The target is a CATRA-Associated Small Protein domain-containing protein from Pseudonocardiaceae.

Target sequence: MLEREARNDALDVLDDLLGWELPSDRWPEVSARLTALAAAVRANDSAGVTAATVQLELISPLMGPGMGKEPTVPPTDAVREQQAEIVDSLRDKPDDDHPRTG

Starting antibody Fv, each chain numbered sequentially: VH: QVQLQQPGAELVKPGASVKLSCKASGYTFTDDQMHWVKQRPGRGLEWIGRISPSRGYLKYNEKFKSKATLTVDKPSSTAYMQLSSLTSEDSAVYYCARRPRDDDDAGLYWGQGTTVTVSS VL: QAVVTQESALTTSPGETVTLTCRSSTGAITSSNGVNWVQEKPDHLFTGLIGGTSRLAPGVPARFSGSLIGNKAALTITGAQTEDEAIYFCALSIDGAYVFGGGTKLTVL

Every structure and binding effect described here is computed, not measured.

## Heavy 55, light 95

What is heavy R55H with light D95S expected to do to binding? Diminish it. Neither this mutant nor the start settles into a reliable pose, so contacts cannot say why.

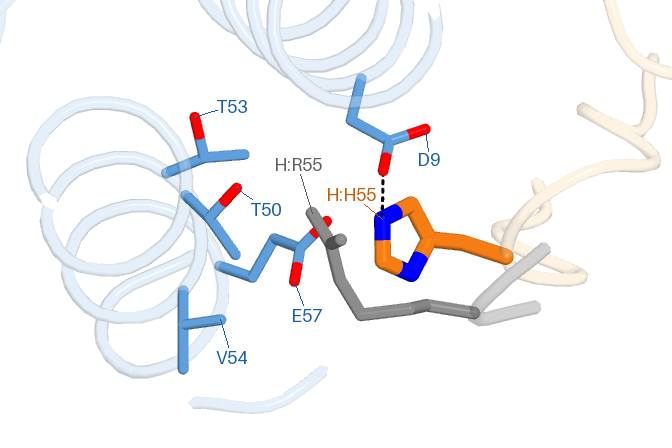
Heavy R55H near target D9, V54 and E57, with the old side chain gray, the new orange and the target blue. Each close-up shows one of several predicted models, with close polar atoms joined by dashes; a bond that most other predictions lack is treated as absent in the text.

## Heavy 52, light 95

Is heavy S52T with light D95A predicted to bind more poorly than the start? No, more strongly, and it becomes the running best. A pose emerges in which heavy T52 hydrogen-bonds to target D12 and light A95 grazes target G19. Shedding a negative charge may suit this acidic surface, though neither mutation is tested alone.

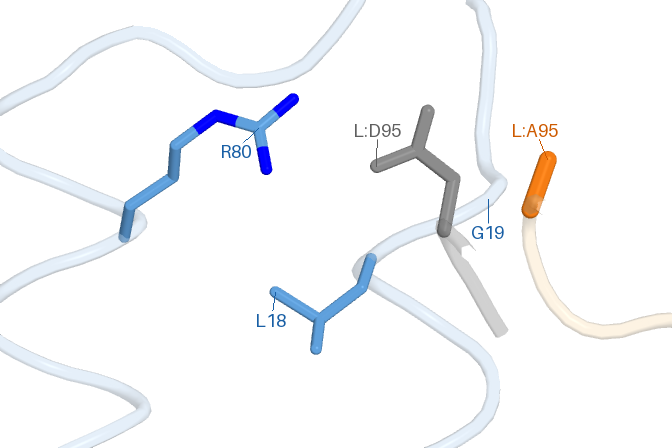
Light D95A beside target L18 and G19.

## Heavy 50 and CDR-H3

Is modelled binding stronger or weaker with heavy R50Y/R99T/D104L/D105Y? Much weaker, with no dependable pose. Heavy R50 lay near target D12 and D16, and heavy R99 hydrogen-bonded to the backbone of target T101. Losing these arginines may matter more than losing the aspartates, which had no lasting contact.

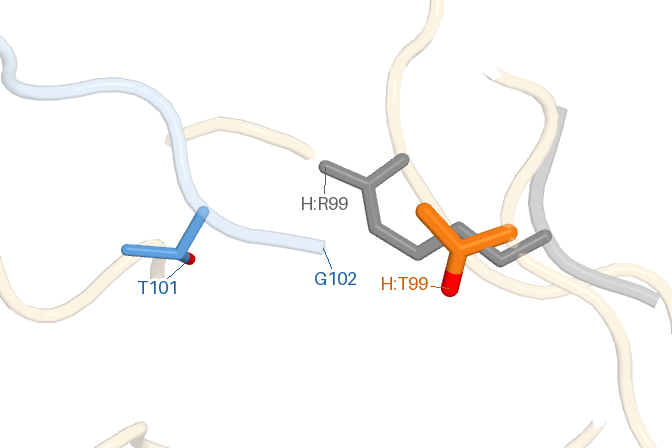
Heavy R99T, overlaid on the earlier pose, near target T101 and G102.

## Heavy 50 and 102

What effect is expected from heavy R50L/D102I? A large loss of binding, and the pose becomes uncertain. Hydrophobic side chains can replace neither heavy D102's salt bridge to target R4 nor heavy R50's charge near the target's aspartates.

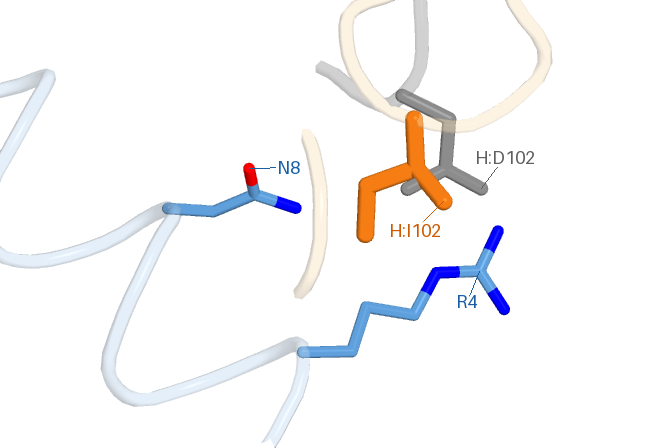
Heavy D102I, overlaid on the earlier pose, near target R4 and N8.

## Heavy 54 and the light loops

Does heavy S54D with light S31Y/S32E/G96D lower predicted binding? Yes, sharply, leaving no clear pose. Heavy S54 hydrogen-bonded to target D9 and rested against E5, while light G96 brushed target D16, so aspartates there probably meet repulsion. The light serines lay by target P99.

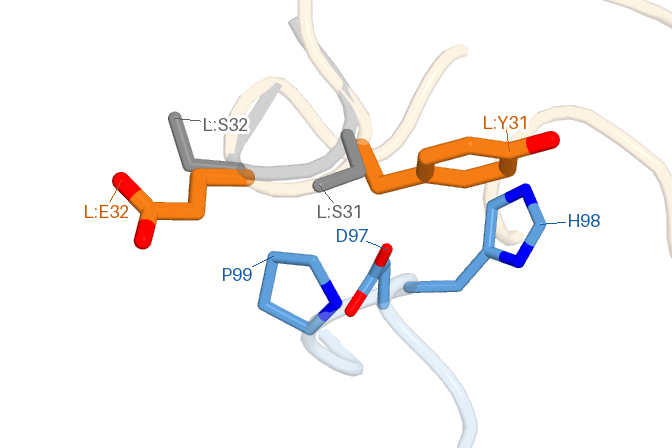
Light S31Y/S32E, overlaid on the earlier pose, near target D97, H98 and P99.

## Heavy 52, light 34

Stronger or weaker: what is predicted for heavy T52S with light G34R? Stronger, making this the running best. The restored serine keeps the hydrogen bond to target D12, and the pose shifts so that light A95 lies against target L18. Light G34 only skimmed target T101, and its replacement sits near the like-charged target R91, so the contacts do not readily explain the gain.

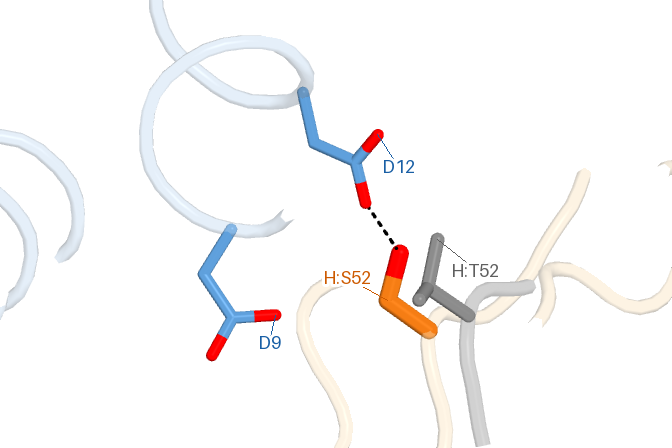
Heavy T52S beside target D9 and D12.

## CDR-H2 and heavy 104

How should heavy S52G/S54T/R55S/D104S affect binding? It is expected to fall steeply. Heavy S52's hydrogen bond to target D12 disappears, as do heavy R55's salt bridges to target D9 and E57. In a different pose, the new CDR-H2 residues gather around target E5, apparently a poor substitute.

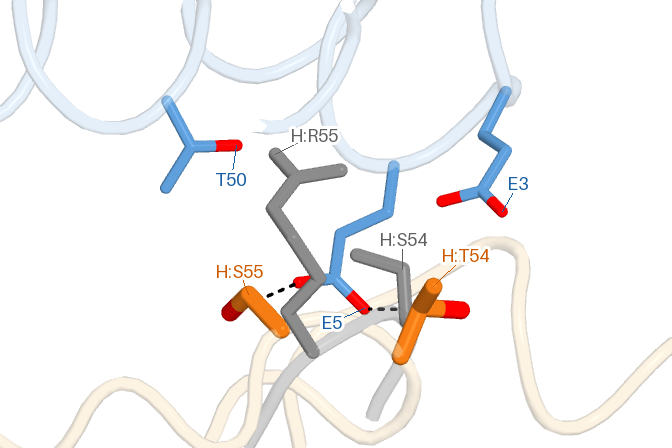
Heavy R55S/S54T near target E3, E5 and T50, with the old binder overlaid on the new pose.

## Heavy 52, 57, 58 and 104

Is heavy S52R/Y57G/L58Y/D104T modelled to bind more poorly than the running best? Yes, far more poorly. Heavy R52 gains salt bridges to target D12, D16 and E57 as the pose shifts. However, glycine gives up heavy Y57's packing across target D12, V13, D16 and E57 and its hydrogen bond to D16. Extra charge pairs seem unable to replace that ring.

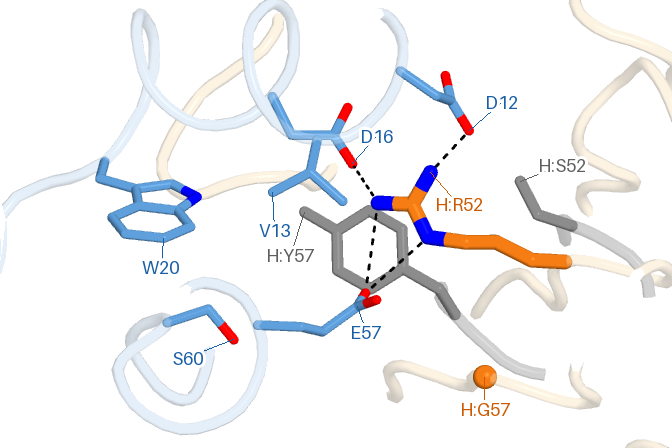
Heavy Y57G/S52R near target D12, V13, D16 and E57.

## Heavy 32 and 101, light 32 and 98

Is predicted binding stronger or weaker for heavy D32Y/R101H with light S32R/Y98F? Much stronger, and this becomes the running best. Light R32 reaches target A84 and forms a salt bridge with D88, despite nearby R91, where serine had no stable contact. Heavy H101 gives up arginine's salt bridges to target D9 and D12, but still packs against N8 and D12 and hydrogen-bonds to D12.

As the pose shifts, heavy D102 trades target R4 for R7 and settles against L11. Heavy Y32 and light F98 make no lasting contact. The new reach to target D88 plausibly helps, but no mutation can be credited alone.

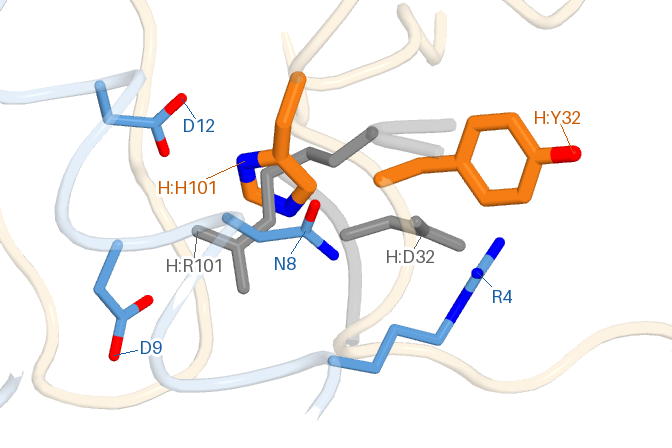
Heavy R101H/D32Y near target R4, N8, D9 and D12.

## Heavy 33 and 58

What is the expected effect of heavy Q33R/L58K? Binding drops greatly, and no trustworthy pose remains. Heavy L58 hardly met target D16, but heavy Q33 packed against and hydrogen-bonded to target D12. Arginine may be too long for that spot, despite its complementary charge.

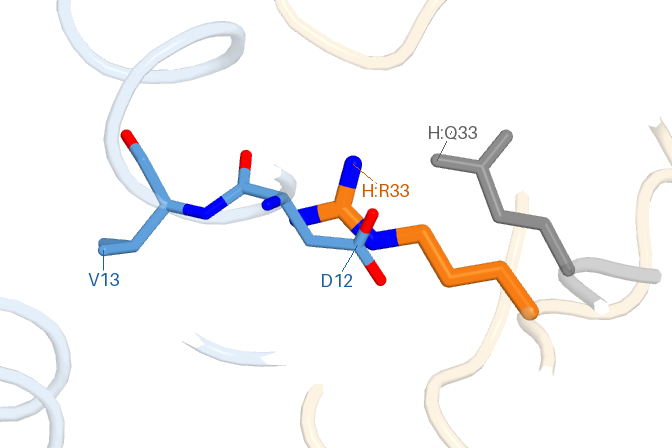
Heavy Q33R, overlaid on the earlier pose, near target D12 and V13.

## CDR-H1 and CDR-H3

Does heavy D31Y/Q33Y/H101K/D104K bind more poorly in the model? Yes, by a wide margin, with the pose unresolved. It removes salt bridges from heavy D31 to target R4 and from heavy D104 to target R7 and R100, where lysine would likely be repelled. It also replaces heavy Q33 and H101, both hydrogen-bond partners of target D12.

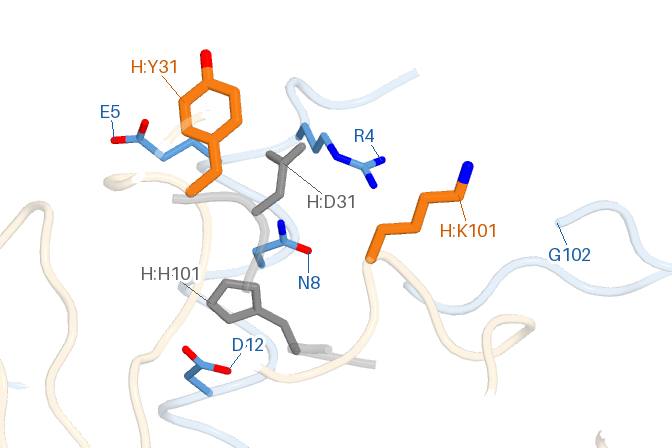
Heavy D31Y/H101K, overlaid on the earlier pose, near target R4, N8 and D12.

## Light 93 and 95

Does light S93H/A95L make predicted binding stronger or weaker? Far weaker, without a convincing pose. Light S93 just reached target D15, and light A95 made a backbone-to-backbone hydrogen bond with target G19. Bulkier side chains may prevent so close an approach.

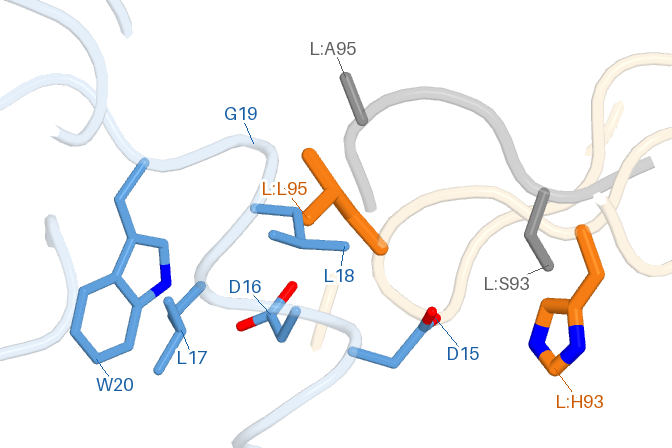
Light A95L/S93H, overlaid on the earlier pose, near target D15, L18 and G19.

## Heavy 50 and 105

What should heavy R50D/D105N do to binding? A steep decline is expected, and the pose is no longer reliable. Heavy D105 had no persistent contact, so the likelier cause is reversing heavy R50's charge, which paired with target D16.

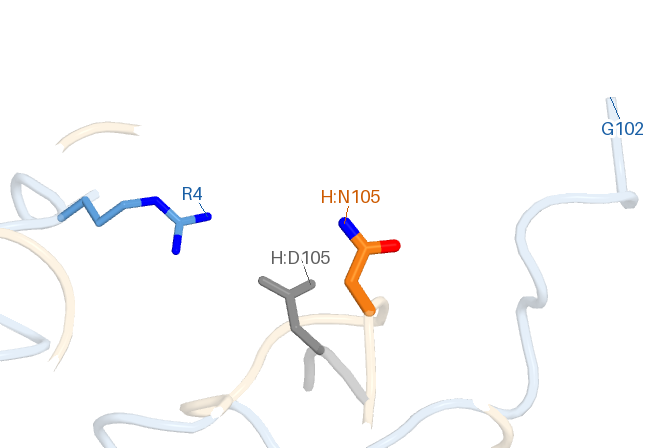
Heavy D105N near target R4 and G102.

## Heavy 30, 52 and 101, light 55

Is heavy T30R/S52T/H101N with light R55K predicted to bind more poorly? Yes, much more, and in a different pose. Heavy positions 52 and 101 both lose their hydrogen bonds to target D12, while heavy R30 only grazes target E5 and light K55 stays clear. Threonine at heavy 52 reached target D12 earlier, so it may not be the cause by itself.

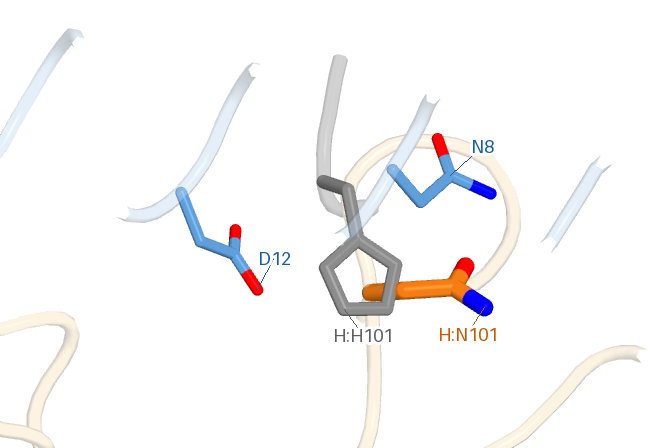
Heavy H101N beside target N8 and D12.

## Heavy 57 and 105

Stronger or weaker: how does heavy Y57P/D105E bind in the model? Much weaker. Proline loses the tyrosine's contacts with target V13, D16 and E57. The pose shifts, breaking hydrogen bonds from heavy S52 to target D12 and heavy S54 to target D9. New contacts, including heavy E105 against target G102, apparently do not compensate.

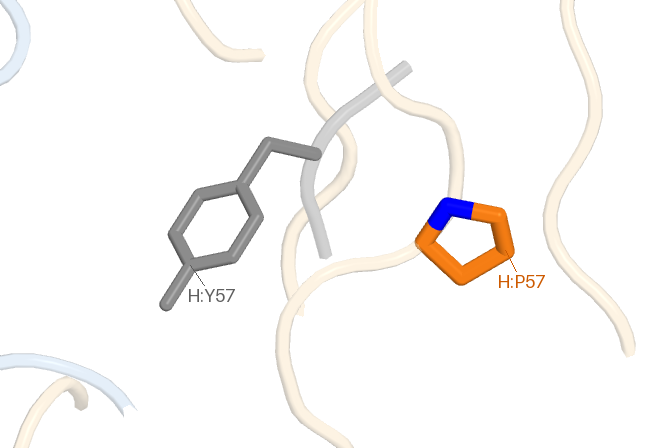
Heavy Y57P, with the old binder overlaid on the new pose and no target residue close enough to draw.

## What the target wants

The best design carries heavy D32Y/R101H and light S32R/G34R/D95A/Y98F. It is predicted to bind far better than the start, with a confidently modelled interface.

Final sequence: VH: QVQLQQPGAELVKPGASVKLSCKASGYTFTDYQMHWVKQRPGRGLEWIGRISPSRGYLKYNEKFKSKATLTVDKPSSTAYMQLSSLTSEDSAVYYCARRPHDDDDAGLYWGQGTTVTVSS VL: QAVVTQESALTTSPGETVTLTCRSSTGAITSRNRVNWVQEKPDHLFTGLIGGTSRLAPGVPARFSGSLIGNKAALTITGAQTEDEAIYFCALSIAGAFVFGGGTKLTVL

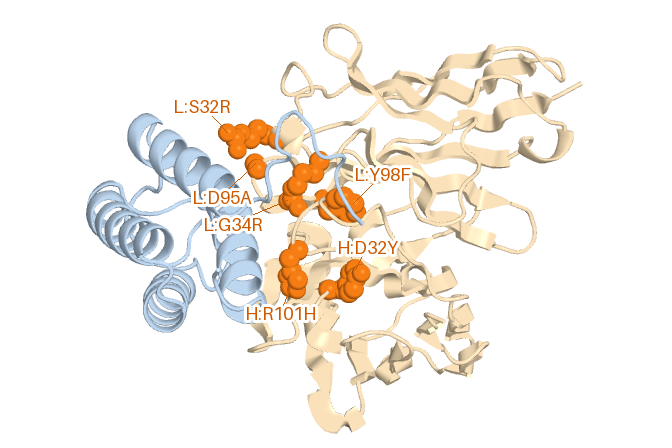
The final complex, with the target pale blue, the binder pale orange and side chains changed from the start as orange spheres.

The predictions favor compact hydrogen-bonding side chains at heavy Q33, S52 and H101 around target D12, and at heavy S54 beside target E5 and D9. They also favor tyrosine at heavy 57, across target V13, D16 and E57, and a small residue at light 95, by target G19.

Charge is best matched locally. Arginines pair heavy 50 with target D16, heavy 55 with target D9 and E57, light 32 with target D88, and light 34 with target D15. Aspartates pair heavy 31 with target R4, heavy 102 with target R7, and heavy 104 with target R7 and R100.

Since every mutant combines mutations, these preferences are inferences. They argue against acids facing the acidic helix, bulk near target D12 or G19, and removing heavy R50, R55 or Y57.